Designing an antibody against L-dopachrome isomerase

The target is L-dopachrome isomerase from Verrucomicrobiota, possibly a single domain of it, and the binder is an antibody Fv.

Target sequence: MPYLNIETNGSLAPSKSESILKNLSTQIASLLGKPEDYVMVRIGFSPSMSFAGTTEACAFCILINLGLDDLQIPDLSQALTNAVSHALSIRPERIYLRFESPQRSHFAHNGNPFA

Starting design: VH: EVQLQESGPSLVKPSQTLSLTCSVTGDSITEGYSSWIRKFPGNKLEYMGYIYDERHIKYHPSLKSRISITRDTSKNQYYLQLNSVTTEDTATYYCARRNTLYWGQGTSVTVSS VL: DIVLTQSPATLSVTPGDSVSLSCRASQSVYVNLHWYQQKSHESPRLLIKYISILNSGIPSRFSGSGSGTDFTLSINSVETEDFGMYFCQQTISALSTFGGGTKLEIK

Here is the predicted structure of the unmutated complex.
Amino acid sequence: MPYLNIETNGSLAPSKSESILKNLSTQIASLLGKPEDYVMVRIGFSPSMSFAGTTEACAFCILINLGLDDLQIPDLSQALTNAVSHALSIRPERIYLRFESPQRSHFAHNGNPFA
Amino acid sequence: EVQLQESGPSLVKPSQTLSLTCSVTGDSITEGYSSWIRKFPGNKLEYMGYIYDERHIKYHPSLKSRISITRDTSKNQYYLQLNSVTTEDTATYYCARRNTLYWGQGTSVTVSS
Amino acid sequence: DIVLTQSPATLSVTPGDSVSLSCRASQSVYVNLHWYQQKSHESPRLLIKYISILNSGIPSRFSGSGSGTDFTLSINSVETEDFGMYFCQQTISALSTFGGGTKLEIK
């Protein structure tokens, strides 16, 4: 059920893309306590981004997860920021994270809602 | 308040099957990993295995041939079955949930004739 | 399988001493390294999560550090209630593993 969407103006060598996606997928599964079979990771590249008045590398990330516990958010914020920072070589202070926990009936996989 | 409680026999004879139950309150076992861990007399911990759902079950390699972890979502319980026990299986058994965030109190099991 | 090697096996100290406990992983566990305390007749108590995050209710004399494969739990000014067993745990793999433990005992 976890989906991590990363939008960034950073760059990534095509040869490293698969290994970085695999590493992030494993870390997301571990951090959220979900089987990796349910994990999706996307990295989107857009040169038209700025943060704090500069176009230096930055990222905006959305993590969607069913059953996300508010008590986890401080830990997830630190751990996920570090994971993205290391994967994409983006300074942690230039990374935004948004967390979303949809209703199970509003999220589906393979034609079936999770409700 | 999340609470985990182990139940089952405290004494099992060699070659028999050890069966334990973990009863969970304050949290649904459909949310997150449910696992069994044991502590041997020498204070070594072993992560025995987990169940997330019926498609995501994994066991410690040394136990694969004799262990089964199952669940009953209607009772909010999950179970350990360890076949063909020996005296080396004498340990305190713990249920644990959500990447070992929550632990039961543990139940002492002795394997002896 | 990811092996966690803890050292030393036993550490004898006097209350008031500061100590460091080591955990080394056979391969990178990224940030997925946690520390537990277990006193006699008690369930394991989570002290530090994700290398360095202090769990709620844990005294600030406990701290964690390290990266990748080498990790340290530090106790600044050991108190009498701190004696017991300490374990590290990795959660990066589908099957978690524990270190062999370090016993902290009174000298």

The site combines a helical surface, including Gln27, Ser30, Leu31 and Asp75, with a loop running from Gly33 to Pro35 and the nearby Tyr38. The light chain mainly covers the helices and the heavy chain the loop. Numbering is sequential along each chain. All structures and binding changes here are computed predictions, not measurements.

1. What does heavy-chain N99V + light-chain T91N do to the starting design? Result: predicted binding is essentially unchanged. Valine has no polar side-chain group to keep heavy-chain Asn99's hydrogen bond to the backbone of target Ser30, while light-chain Asn91 adds a bond to that serine. Loss and gain may cancel, and the start remains the running best.

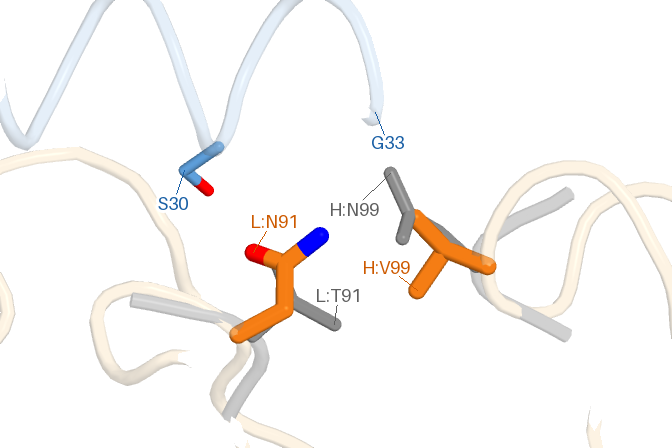
Heavy-chain N99V + light-chain T91N near target Ser30 and Gly33, with old side chains gray, new ones orange and target residues blue. These views use one predicted model apiece and draw its polar contacts as dashes; the discussion ignores those that don't recur across predictions.

2. How does heavy-chain Y33E + light-chain K49N fare? Result: predicted affinity falls. Heavy-chain Tyr33 lies against the target's Gly33 to Pro35 loop and bonds to the Lys34 backbone, whereas glutamate only grazes Gly33. Light-chain Asn49 trades a salt bridge with target Asp75 for a hydrogen bond. Contacts gained elsewhere apparently fail to compensate.

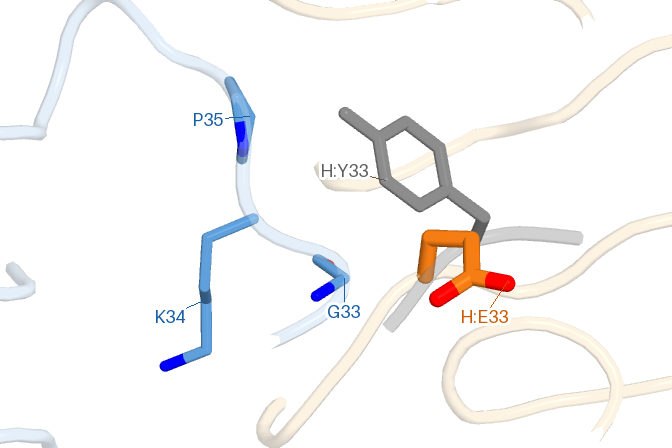
Heavy-chain Y33E beside target Gly33, Lys34 and Pro35.

3. What about heavy-chain Y52E + light-chain K49H? Result: predicted binding is sharply reduced. The antibody cannot be placed reliably, so its new contacts are unknown. The pair removes a ring resting on target Met1, Lys34, Pro35 and Tyr38, along with the lysine paired with Asp75. Either loss could matter.

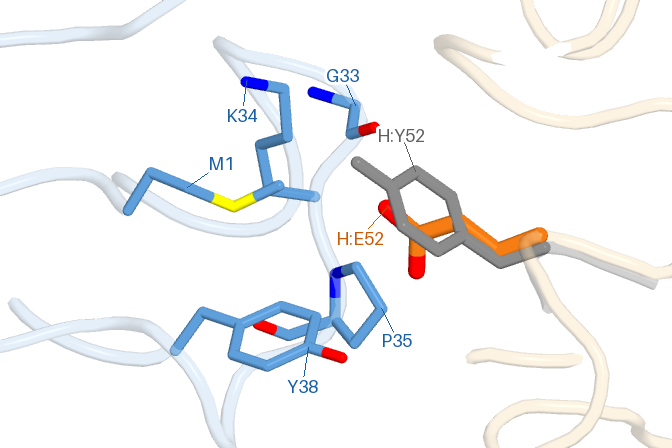
Heavy-chain Y52E, overlaid on the earlier pose, near target Met1, Lys34, Pro35 and Tyr38.

4. What follows from light-chain Y30F + K49M? Result: the design underperforms in silico. Phenylalanine still touches target Asn23 and Gln27 but lacks the hydroxyl for bonding to Asn23. Methionine still meets target Asp75 but has no charge to pair with it. Heavy-chain Asn99 also loses its bond to target Ser30. Similar bulk without the polar groups seems insufficient.

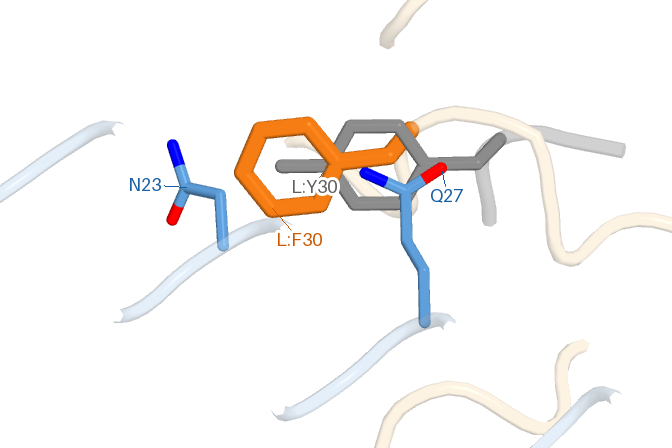
Light-chain Y30F beside target Asn23 and Gln27.

5. Where does heavy-chain E31D + light-chain Y30D lead? Result: the pair is predicted to be roughly neutral and is not kept. The shorter heavy-chain acid switches its salt bridge from target Arg104 to Lys34. Light-chain Asp30 loses target Asn23 and only brushes Gln27, a loss that the new bridge may offset.

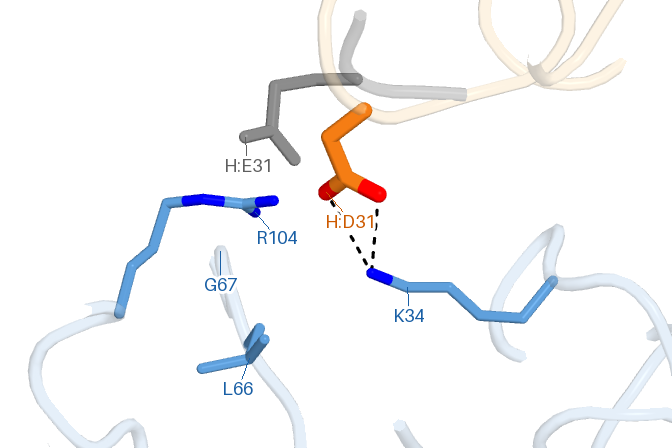
Heavy-chain E31D with target Lys34, Leu66, Gly67 and Arg104.

6. What happens with heavy-chain D53H + light-chain I53Q? Result: the pair is predicted to diminish binding. Histidine gives up the aspartate's hydrogen bond to target Tyr38, and heavy-chain Tyr33 and His56 lose contact with target Pro35 and Tyr38, respectively. The glutamine keeps target Gln78 and adds Asp75, so the heavy-chain losses look the likelier cause.

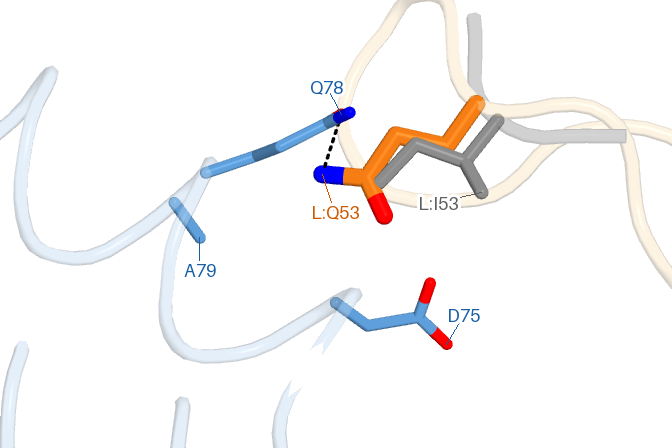
Light-chain I53Q near target Asp75, Gln78 and Ala79.

7. How does heavy-chain H56L + light-chain N32D compare? Result: predicted affinity falls steeply, and no dependable pose emerges. In the running best, heavy-chain His56 sits against target Pro35 and Tyr38 and bonds to Asp37, while light-chain Asn32 bonds to target Ser30. Leucine cannot supply the histidine's bond, and aspartate may bring an unwelcome charge.

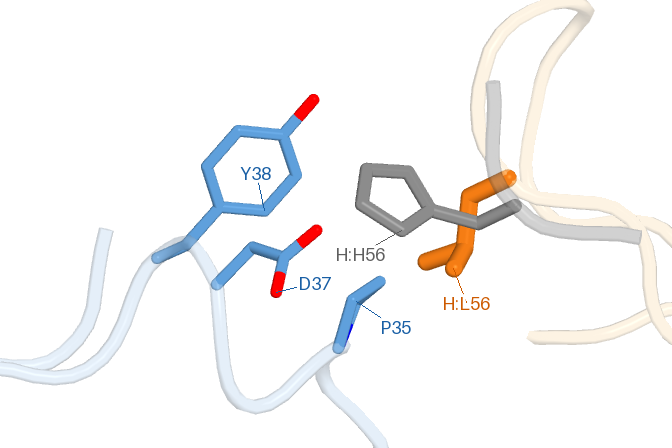
Heavy-chain H56L, overlaid on the earlier pose, near target Pro35, Asp37 and Tyr38.

8. What should we expect of heavy-chain Y33L + Y52S? Result: the pair is predicted to be strongly deleterious. The rings that cover target Lys34 and Pro35 are both gone, and the binding arrangement becomes uncertain. The smaller side chains plausibly leave too little surface against this loop.

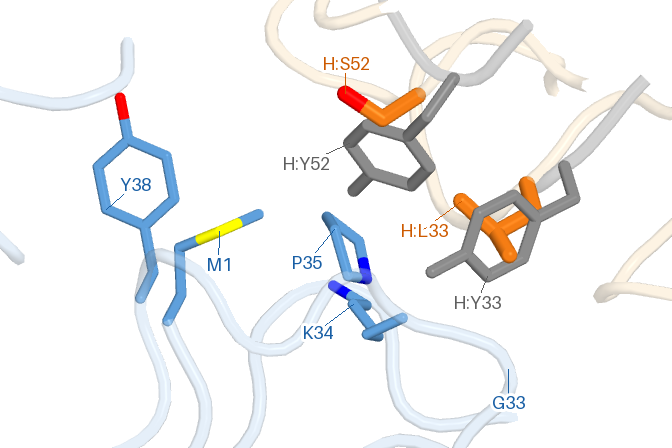
Heavy-chain Y33L + Y52S around target Gly33, Lys34, Pro35 and Tyr38.

9. What does heavy-chain E54D + light-chain N32G bring? Result: predicted binding is improved, and this becomes the running best. Heavy-chain position 54 has no stable target contact before or after. Glycine drops the light-chain hydrogen bond to target Ser30, and heavy-chain Asn99 loses its bond there too. The contacts do not explain the gain.

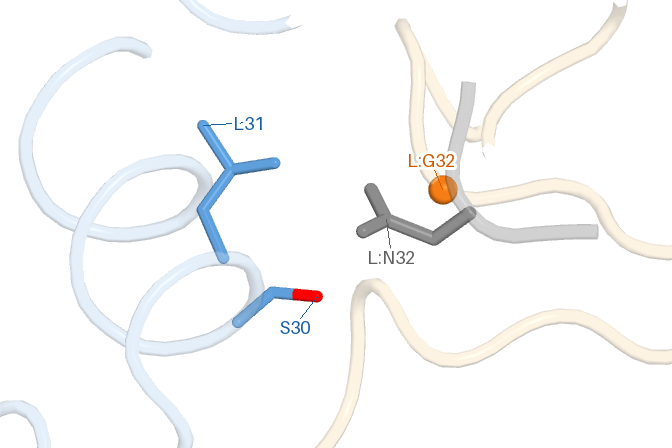
Light-chain N32G beside target Ser30 and Leu31.

10. How about heavy-chain Y33F + light-chain V31I? Result: predicted affinity rises, and both replacements are carried forward. Phenylalanine keeps the ring against the target loop, though the bond to the Lys34 backbone goes. Where light-chain Val31 touches target Leu31 and Asn82, isoleucine reaches Gln27, Leu31, Ala79 and Ala83. Heavy-chain Asn99 also regains its bond to target Ser30. Fuller hydrophobic packing on the helices may help, although neither replacement is tested alone.

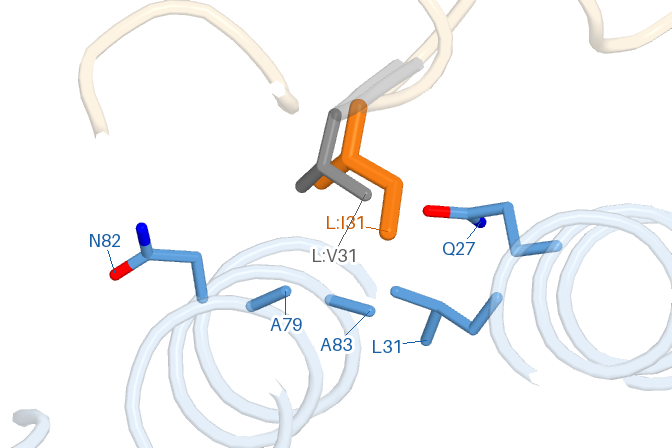
Light-chain V31I among target Gln27, Leu31, Ala79, Asn82 and Ala83.

11. What comes of heavy-chain N99H + light-chain I31S? Result: the design underperforms the running best in silico. Histidine loses the asparagine's hold on target Ser30 and Gly33. Small, polar serine scarcely reaches target Ala79, vacating the largely hydrophobic patch that isoleucine covers. Both losses may contribute.

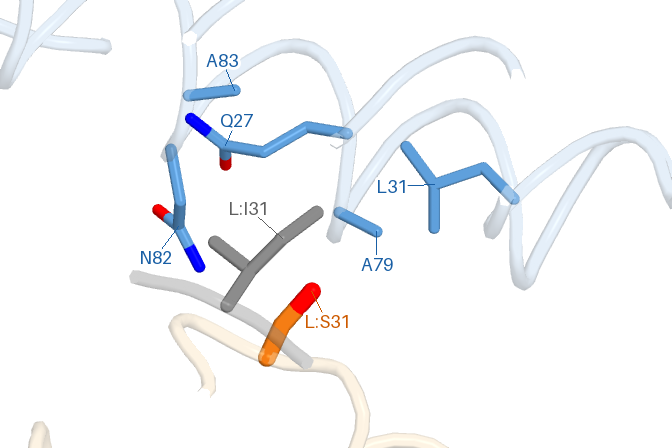
Light-chain I31S facing target Gln27, Leu31, Ala79 and Ala83.

12. Where does heavy-chain F33D + light-chain T91E land? Result: predicted binding is greatly reduced, with no trustworthy pose. Acids replace the ring on the target loop and the threonine bonded to target Ser30. Burying charges at these closely fitted positions is probably costly.

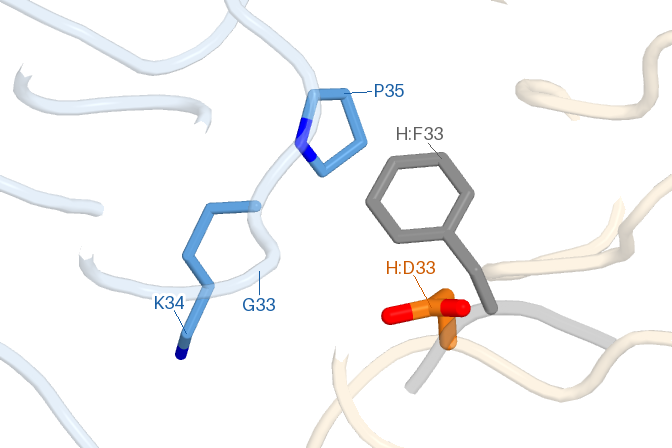
Heavy-chain F33D near target Gly33, Lys34 and Pro35.

13. What is the effect of light-chain Y30D + T91N? Result: predicted affinity falls. Light-chain Asn91 preserves the bonds to target Ser30, but Asp30 touches only target Gln27, losing Asn23, and heavy-chain Asn99 lets go of the Ser30 backbone. Each replacement appears earlier in a neutral pair, so the cost seems to depend on the surrounding sequence.

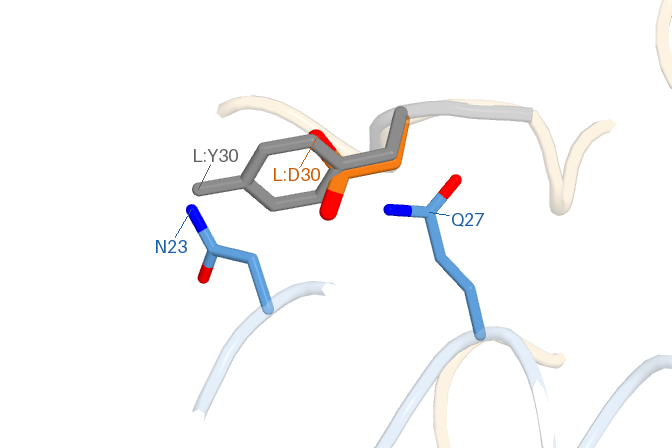
Light-chain Y30D next to target Asn23 and Gln27.

14. How does heavy-chain Y52S + light-chain K49N turn out? Result: it is predicted to diminish binding severely. The complex is too uncertain to show new contacts, but the ring on target Pro35 and Tyr38 is gone, as is the charge facing Asp75. As in design 3, this suggests that at least one is an anchor.

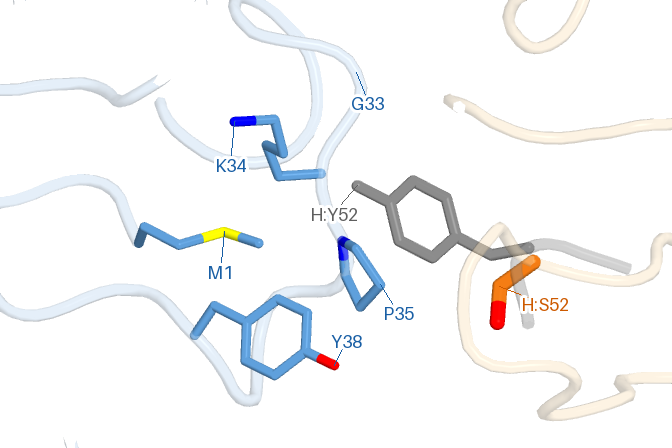
Heavy-chain Y52S, overlaid on the earlier pose, near target Lys34, Pro35 and Tyr38.

15. What do we get from heavy-chain F33D + Y52W? Result: the design underperforms by a wide margin in silico. Tryptophan lies against target Lys34, Pro35 and Tyr38, but aspartate exchanges the phenylalanine's packing for a backbone-to-backbone hydrogen bond with target Gly33. The acid is the likelier culprit, though the larger ring may share the blame.

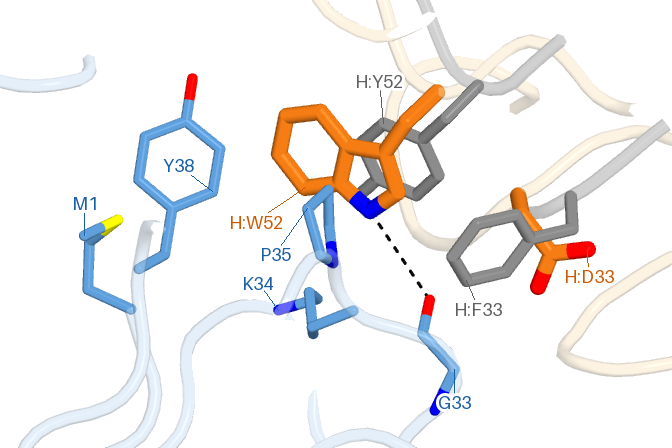
Heavy-chain F33D + Y52W with target Gly33, Lys34, Pro35 and Tyr38.

16. What happens with heavy-chain F33Q + light-chain L33F? Result: the pair is predicted to boost binding and joins the running best. Glutamine makes the same backbone bond to target Gly33 as aspartate, but is longer and uncharged, and it rests against Gly33 and Lys34. Light-chain Phe33 has no lasting target contact, and some light-chain packing on target Asp75 and Ala79 is lost. The gain could come from the glutamine's fit or indirectly from the phenylalanine.

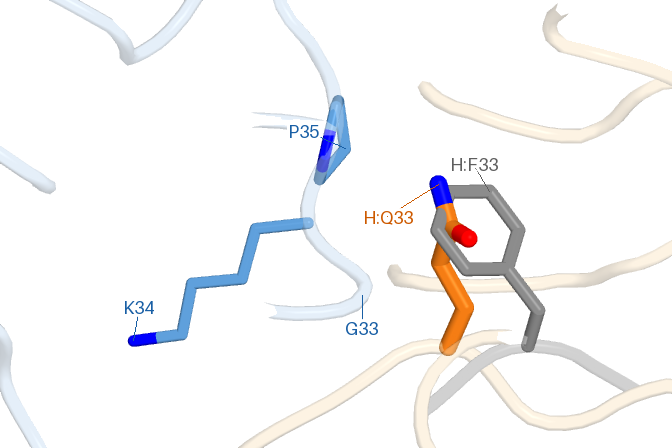
Heavy-chain F33Q beside target Gly33, Lys34 and Pro35.

17. How does heavy-chain N99V + light-chain Y30L fare? Result: predicted binding is reduced. Valine only skims target Ser30 and Gly33, losing the hydrogen bonding to the serine. Leucine keeps contact with target Asn23 and Gln27 but cannot bond to Asn23. A new salt bridge from heavy-chain Glu31 to target Lys34 apparently does not make up the difference.

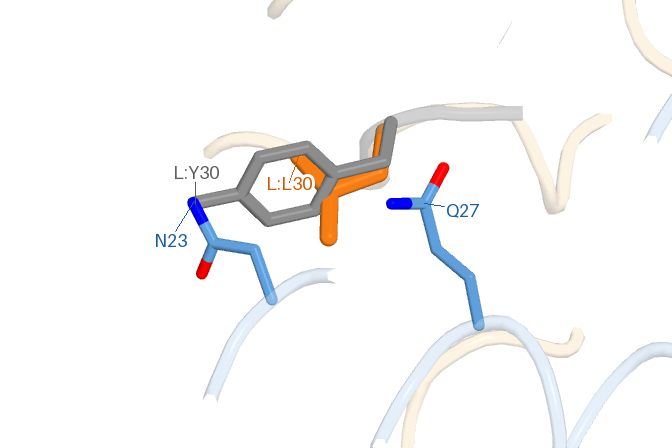
Light-chain Y30L beside target Asn23 and Gln27.

The overall best is design 16, which far outperforms the start in silico and has a confidently modelled interface. It carries heavy-chain Y33Q + E54D and light-chain V31I + N32G + L33F.

Final design: VH: EVQLQESGPSLVKPSQTLSLTCSVTGDSITEGQSSWIRKFPGNKLEYMGYIYDDRHIKYHPSLKSRISITRDTSKNQYYLQLNSVTTEDTATYYCARRNTLYWGQGTSVTVSS VL: DIVLTQSPATLSVTPGDSVSLSCRASQSVYIGFHWYQQKSHESPRLLIKYISILNSGIPSRFSGSGSGTDFTLSINSVETEDFGMYFCQQTISALSTFGGGTKLEIK

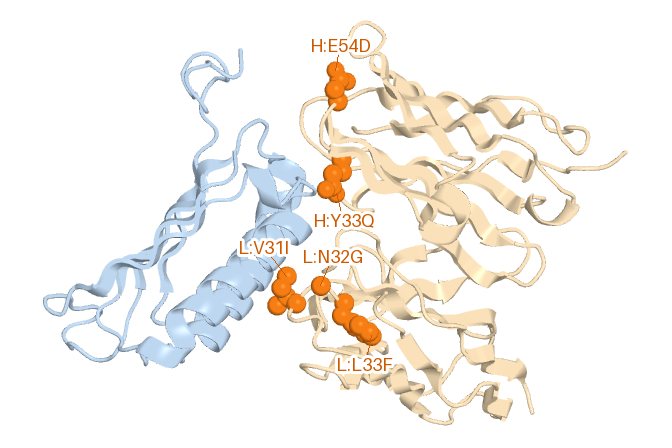
The whole final complex, with the target pale blue, the binder pale orange and side chains that differ from the start as orange spheres.

What does this target want from a binder? Replacements come in pairs throughout, so each preference is an inference. Around target Pro35, Asp37 and Tyr38, the predictions favor aromatic heavy-chain Tyr52, supported by hydrogen bonds from heavy-chain Asp53 and His56. At heavy-chain position 33, they favor an uncharged side chain that lies along target Gly33 and Lys34, such as glutamine, phenylalanine or tyrosine.

On the helices, they favor hydrophobic light-chain Ile31 against target Leu31, positive light-chain Lys49 opposite target Asp75, and light-chain Tyr30 for both packing and bonding at target Asn23. Neutral polar residues, heavy-chain Asn99 and light-chain Thr91, suit target Ser30, while light-chain position 32 can do without a side chain.

The predictions argue against acids at heavy-chain position 33, against removing the ring at heavy-chain position 52 or the charge at light-chain position 49, and against shrinking light-chain Ile31 to a small polar residue.